Scientist: The target is a bacterial nucleotidyltransferase, with this sequence: MDTPPAKATVTKENIVDCLLLYRREFESLGVKKLGLFGSYVENKHCPNGDVDVLVEFDPEAKTFDNFIRLSLLLDEILLCQVELVTAKSLSPHIAPRILPKVEYVISD

The starting minibinder is: SPSLAEKFARLLKELFDRAASWKEKFDDPDAKSQLKELLDMYENSPGNGYLVEFFESMDEEELEKILKKSISILPRFFEKKQ

Here is the predicted structure of the unmutated complex.
Amino acid sequence: MDTPPAKATVTKENIVDCLLLYRREFESLGVKKLGLFGSYVENKHCPNGDVDVLVEFDPEAKTFDNFIRLSLLLDEILLCQVELVTAKSLSPHIAPRILPKVEYVISD
Amino acid sequence: SPSLAEKFARLLKELFDRAASWKEKFDDPDAKSQLKELLDMYENSPGNGYLVEFFESMDEEELEKILKKSISILPRFFEKKQ
């Protein structure tokens, strides 16, 4: 299973495959769920744009250091900028619009 | 004199203290929610010295990456600094 060698083209399939390769690393950071949303899920490609990722941590592992480690790891794995959020970071205005559209790659 | 890890931990604390003081000034509910969540995660780390111990386990290259990423996340809630 190939990892992307460059950022010339990033698709939803490439992202999912890359994420699945690192399941154990995500679990070591306390990640319970990891999902994609935004333009990649909606088939709007941004060749050099951000990948929108939603994370759910185990409660004891929901710390700034684990969040930052995960964010940096995702940037390195995907070779693109990752916008990492938790469900609680979504305001009441946008959460009902985003959460149903999240496509989870890693889950319990 | 403080170690490199202590200096980095203090810089992050200063950034989060400044972010906390600005939280009430945002009109944008999305920015407010995002900032509140980051502050909660920062405060969920163990108290005094936790971030110092965290940073002390890293070499300088790892510390630079962590700090650059931390700074990039927080400034999106403020005016551009550069």

Colleague: Every structure and binding effect here is inferred by computation, and none is measured.

Scientist: Does the binder's E37P edit improve predicted binding?

Colleague: No, it is a large predicted regression. Binder E37, in helix 2, forms a salt bridge with target K62, hydrogen bonds to target T86 and lies against target S89. With proline, no reliable bound arrangement emerges. Proline removes the charge and lacks the backbone NH a helix needs, so either loss could be responsible. The starting design remains the baseline.

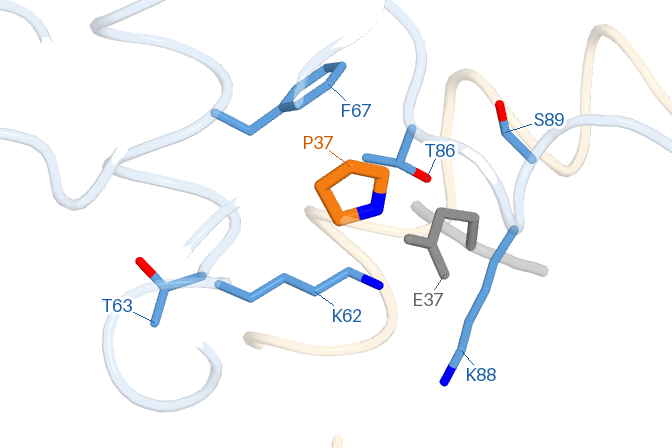
E37P laid onto the earlier pose near target K62, T86 and S89, with the old side chain gray, the new one orange and target residues blue. Each close-up shows one of several predicted models, with close polar atoms joined by dashes; a bond that most other predictions lack is treated as absent in the text.

Scientist: Give a verdict on F8Y, D30Q, Q34M and F54L together: tighter, looser or the same?

Colleague: Tighter, by prediction, and this variant becomes the baseline. In binder helix 2, D30 hydrogen bonds to target S91, whereas the longer Q30 bonds to the backbone of both S89 and S91, still touching target I94. Binder position 34 trades a glutamine against target S89 for a methionine against target F67, a natural hydrophobic pairing. In helix 3, binder L54 keeps the contact with target D65 but gives up R69. Binder position 8 has no lasting target contact either way. No single edit can take the credit.

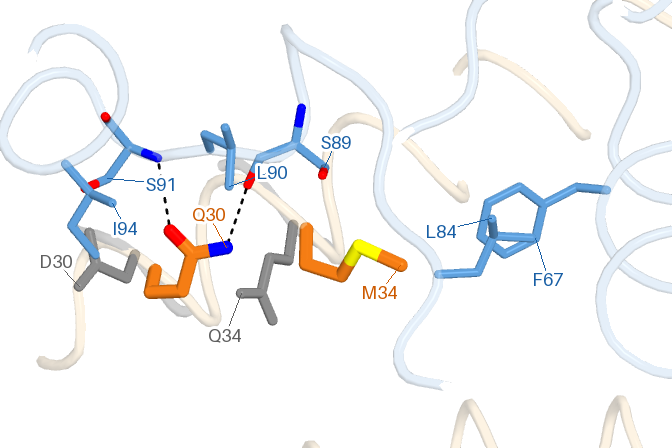
D30Q and Q34M with target F67, S89, S91 and I94.

Scientist: Does combining L12E, E37D, M41R and L54M reduce affinity?

Colleague: Yes, the predicted drop is large, and the binder's placement becomes uncertain. Binder L12 and M41 both meet target F64, so two of the edits put charges beside a hydrophobic ring. Binder D37 may be too short to reach target K62 and T86, while M54 alters the residue beside target D65. Any of these could contribute, and none is kept.

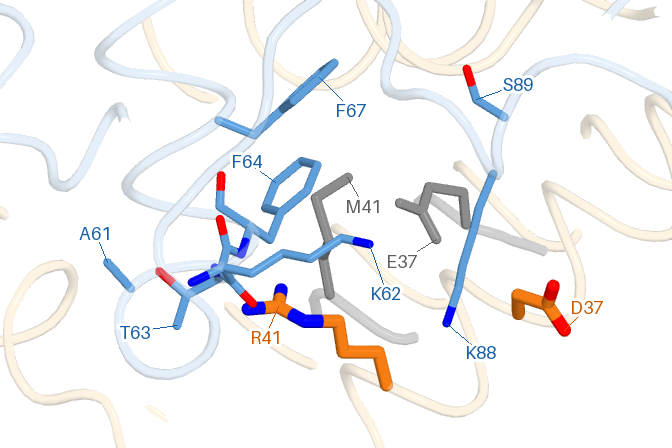
M41R and E37D laid onto the earlier pose near target K62, F64 and F67.

Scientist: How does M34P compare with the baseline?

Colleague: It is expected to underperform badly. Binder M34 rests against target F67, and with proline the model finds no convincing complex. Glutamine is accommodated here in the starting design, so disruption of helix 2 seems a likelier cause than the loss of methionine alone.

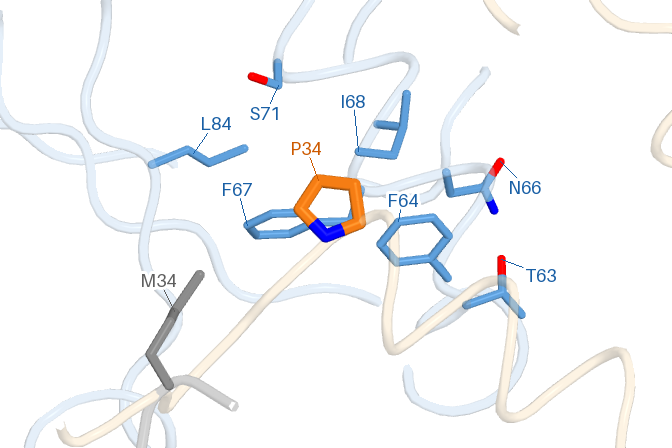
M34P laid onto the earlier pose near target F67 and I68.

Scientist: Is F16W an improvement?

Colleague: No, predicted binding is far worse. Binder F16 reaches from helix 1 to target F64, while the tryptophan variant has no dependable docking position. Both residues are aromatic, so I suspect the larger ring crowds either the target or the binder's own helices.

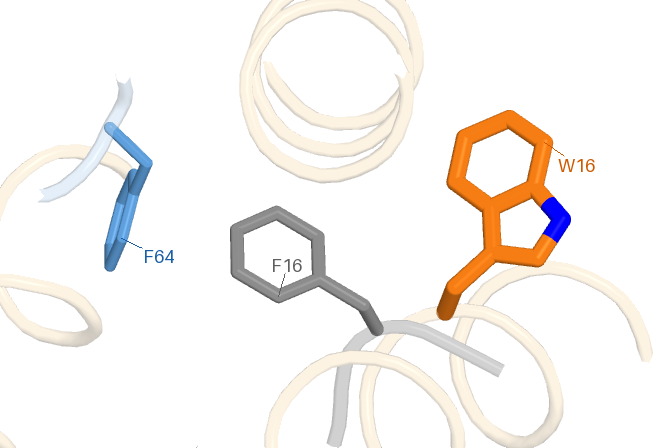
F16W laid onto the earlier pose beside target F64.

Scientist: And S33A: tighter, looser or the same?

Colleague: About the same in the prediction, so the baseline stands. Serine and alanine at this binder helix 2 position both touch target S89 and S91. The serine shows no hydrogen bond to the target, which may be why its hydroxyl is dispensable.

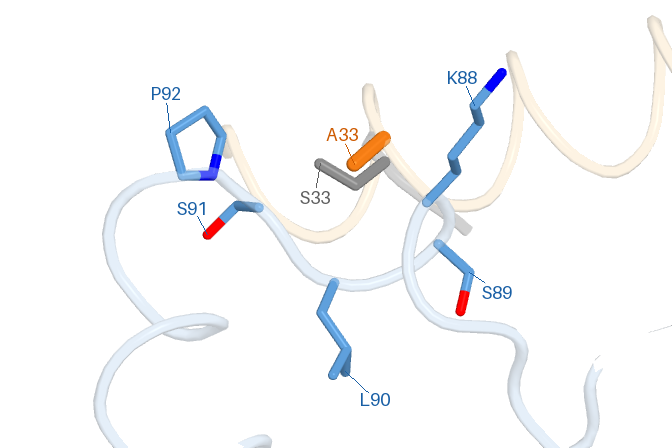
S33A with target S89 and S91.

Scientist: Does M58Y reduce affinity?

Colleague: Yes, it sharply reduces predicted affinity. Binder M58 sits in a loop and only grazes target R69, yet tyrosine leaves the complex poorly defined. So faint a contact doesn't explain the loss. The rigid ring might disturb the binder's own fold.

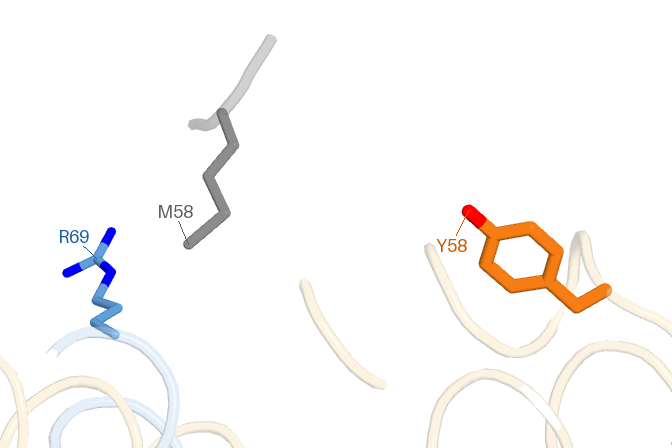
M58Y laid onto the earlier pose near target R69.

Scientist: Evaluate K69T against the baseline.

Colleague: It probably falls far short, with no trustworthy binding geometry predicted. Binder K69, in helix 4, lies along target I68, S71 and L72, hydrogen bonds to S71 and forms a salt bridge with target D75. Lysine offers both a long hydrocarbon stem and a charged tip, and threonine presumably can't replace either.

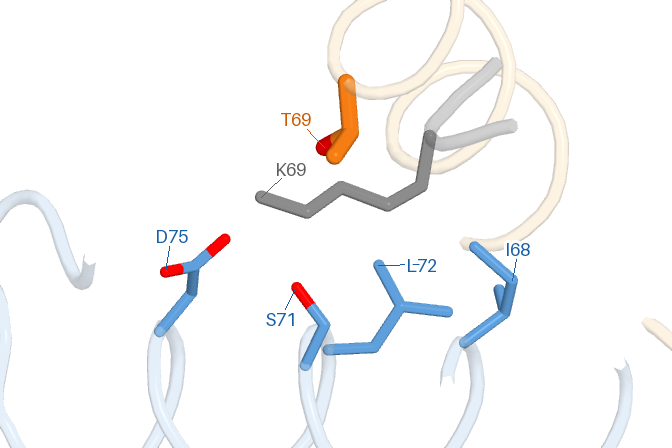
K69T with target I68, S71, L72 and D75.

Scientist: Does M41L improve binding?

Colleague: No, the model predicts a severe regression and can't place the binder with confidence. Binder M41, in helix 2, nestles among target K62, T63, F64 and F67, and its backbone hydrogen bonds to that of F64. Leucine is also hydrophobic, but it is branched. The site seems to need methionine's slender, flexible shape.

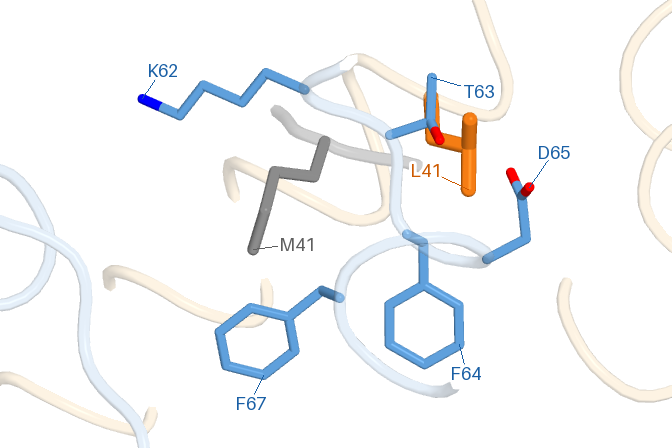
M41L laid onto the earlier pose near target K62, T63, F64 and F67.

Scientist: What is the verdict on S33L?

Colleague: Essentially the same predicted binding, so serine stays. Binder L33 touches target S89 and S91, just as serine and alanine do. There appears to be room here, but no hydrophobic pocket to reward the extra bulk.

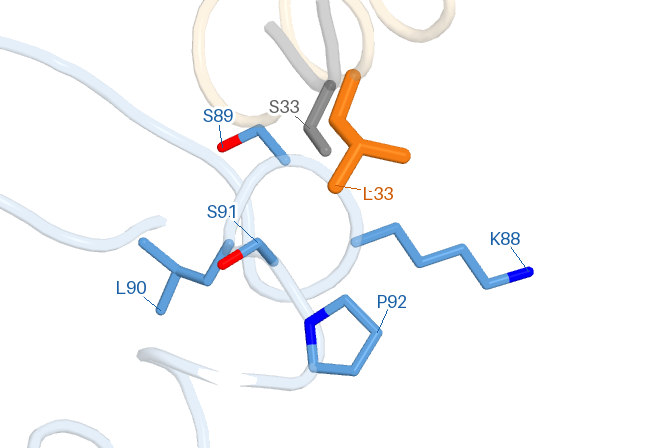
S33L with target S89 and S91.

Scientist: Do M34N, E37T, I66R and K69L together reduce affinity?

Colleague: Yes, predicted affinity falls steeply, and no clear binding mode remains. Binder T37 and L69 lack the charges that pair with target K62 and D75. Meanwhile, binder N34 and R66 put polar groups where hydrophobic side chains meet target F67 and I68. Each is a plausible liability, but this variant can't separate them.

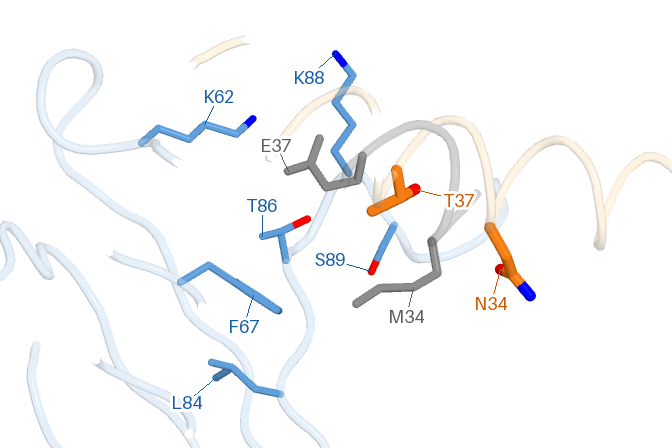
E37T and M34N with target K62, F67, T86 and S89.

Scientist: How does S70Q measure up to the baseline?

Colleague: It is predicted to do much worse. Binder S70, in helix 4, sits against target F64, while glutamine only brushes target F64, F67 and I68. Binder M34 loses target F67, and binder L38 loses both F64 and F67. New contacts, including a hydrogen bond from binder S45 to the backbone of target F64, apparently don't compensate. The longer side chain may be prying the hydrophobic surfaces apart.

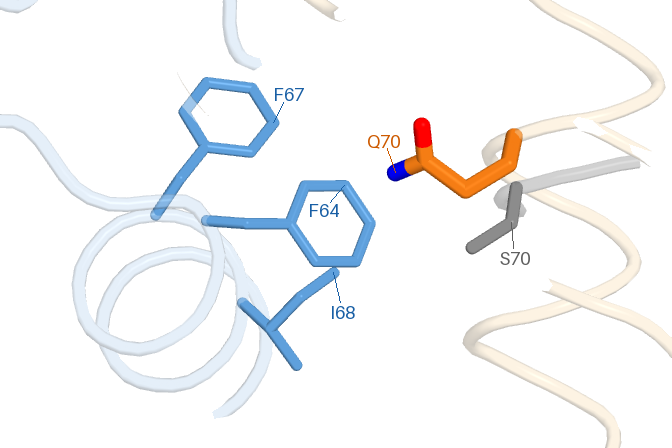
S70Q with target F64, F67 and I68, with the old binder laid onto the new pose.

Scientist: Is S70V an improvement in binding?

Colleague: No, it is a predicted regression, though milder than with glutamine. Binder V70 touches target I68 instead of F64. Binder Q30 gains target L90, but binder M34, L38 and K69 lose their contacts with target F67, F64 and I68, respectively. A polar and a hydrophobic replacement both loosen the surrounding contacts, which suggests that small size matters here.

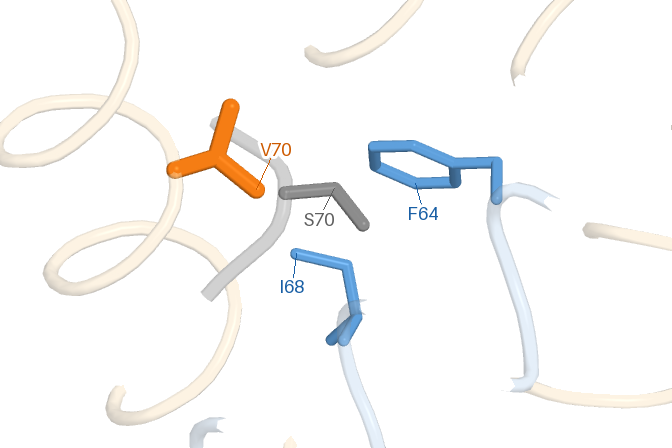
S70V with target F64 and I68.

Scientist: Tighter, looser or the same for R76K?

Colleague: Tighter in the prediction, and it becomes the baseline. Binder R76, in a loop, forms a salt bridge with target E83, whereas lysine keeps the charge but makes no persistent target contact. The contacts don't explain the gain, although they suggest that this salt bridge is expendable.

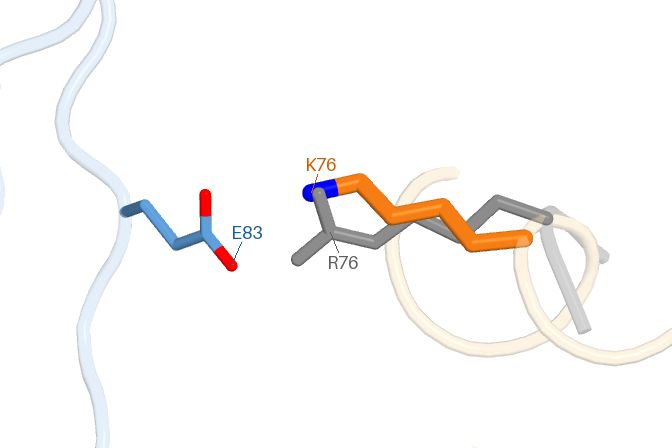
R76K with target E83.

Scientist: Does Y42F reduce affinity?

Colleague: Yes, predicted affinity drops, so tyrosine stays. Either ring at this binder helix 2 position lies against target F64, and the variant even adds a contact between binder I73 and target F67. The missing hydroxyl has no evident partner on the target, so the reason is unclear.

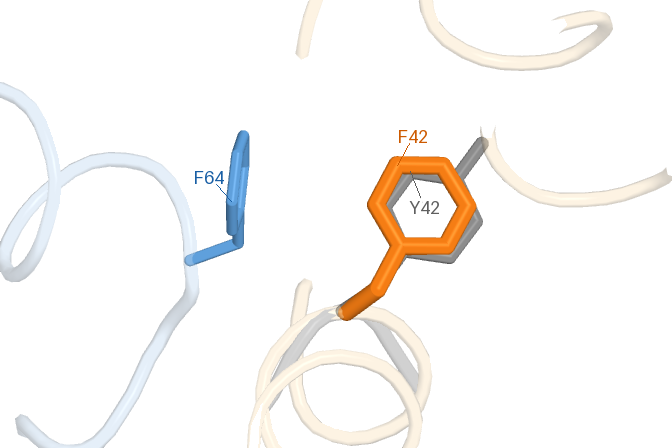
Y42F beside target F64.

Scientist: Evaluate M34A, Y42I, K69S and I73M as a set.

Colleague: The variant is expected to lag far behind the baseline, with its docking unresolved. Binder A34 shortens a side chain touching target F67 and S89, and binder I42 removes a ring from beside target F64. Binder S69 can't form the salt bridge with target D75, while M73 replaces a residue just skimming target F67 and I68. The result echoes K69T, but the blame can't be assigned to one edit.

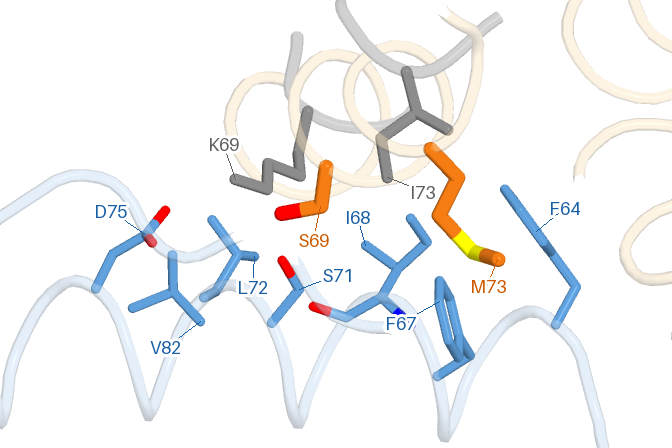
K69S and I73M laid onto the earlier pose near target F67, I68, S71 and D75.

Scientist: Does E43Y represent an improvement?

Colleague: Yes, a predicted improvement, and it is carried into the baseline. Neither residue at this binder helix 2 position keeps contact with the target. In fact, binder M41 loses its backbone hydrogen bond to target F64, and binder N44 loses its bonds to the backbone of target P59 and K62. The contacts offer no explanation, so the benefit may be indirect.

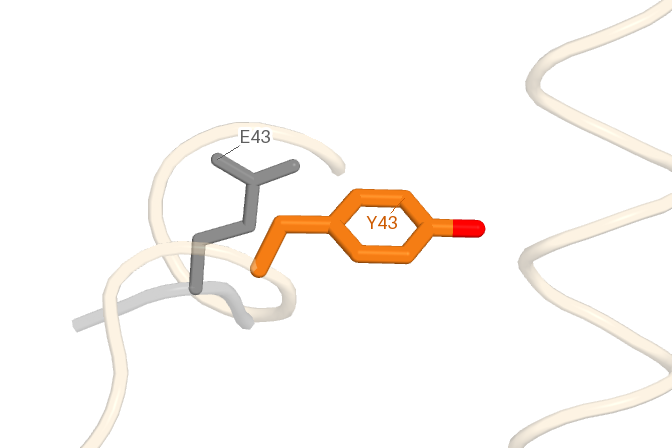
E43Y, with no target residue close enough to be drawn.

Scientist: Your verdict on Y50R?

Colleague: Far looser, according to the model, which no longer settles on a bound structure. Binder Y50, in helix 3, lies against target D65 and hydrogen bonds to it. Arginine could in principle pair with that aspartate, but opposite charge apparently can't replace the ring's fit and its well-placed hydroxyl. The baseline is unchanged.

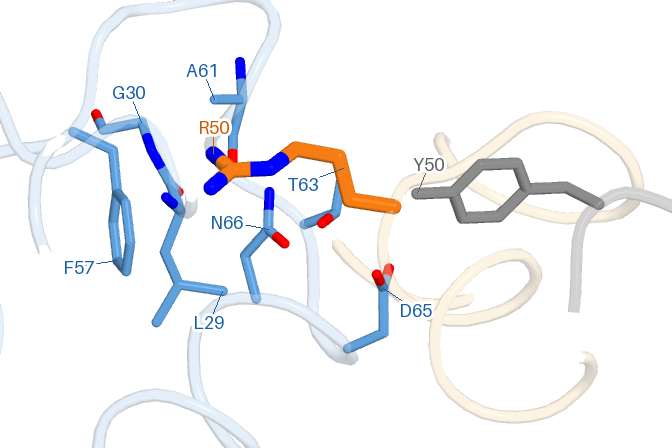
Y50R laid onto the earlier pose near target T63, D65 and N66.

Scientist: Which design comes out best overall?

Colleague: The one carrying F8Y, D30Q, Q34M, E43Y, F54L and R76K. It is predicted to bind far better than the start, with a confidently modelled interface. Its sequence is: SPSLAEKYARLLKELFDRAASWKEKFDDPQAKSMLKELLDMYYNSPGNGYLVELFESMDEEELEKILKKSISILPKFFEKKQ

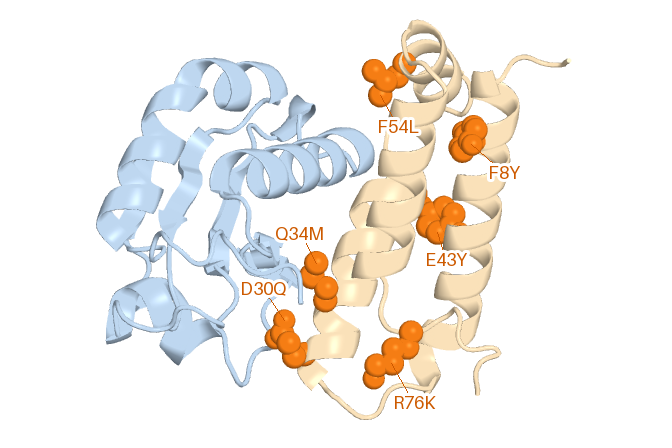
The final complex, with the target pale blue, the binder pale orange and side chains that differ from the start as orange spheres.

Scientist: So what does this target want from a binder?

Colleague: The predictions favor a closely fitted hydrophobic surface over target F64, F67 and I68, supplied by binder L12, F16, M34, L38, M41, Y42, I66 and I73. Shape seems to count as much as chemistry: flexible methionine at binder position 41, phenylalanine at 16, tyrosine at 42 and a small serine at 70.

Around that patch, they favor polar side chains with enough reach. Binder E37 pairs with target K62 and T86, binder K69 with target S71 and D75, and binder Y50 with target D65. Binder Q30 bonding to the backbone of target S89 and S91, and binder K65 pairing with target E76, also feature in the best design, though neither is tested alone. Binder position 33 tolerates small or larger side chains. Tyrosine at binder position 43 and lysine at 76 are favored without steady target contact, so contacts alone are an incomplete guide.

The predictions argue against proline within helix 2, extra bulk at binder positions 16, 58 and 70, branching at 41, and giving up the polar partners of target K62, D65 and D75.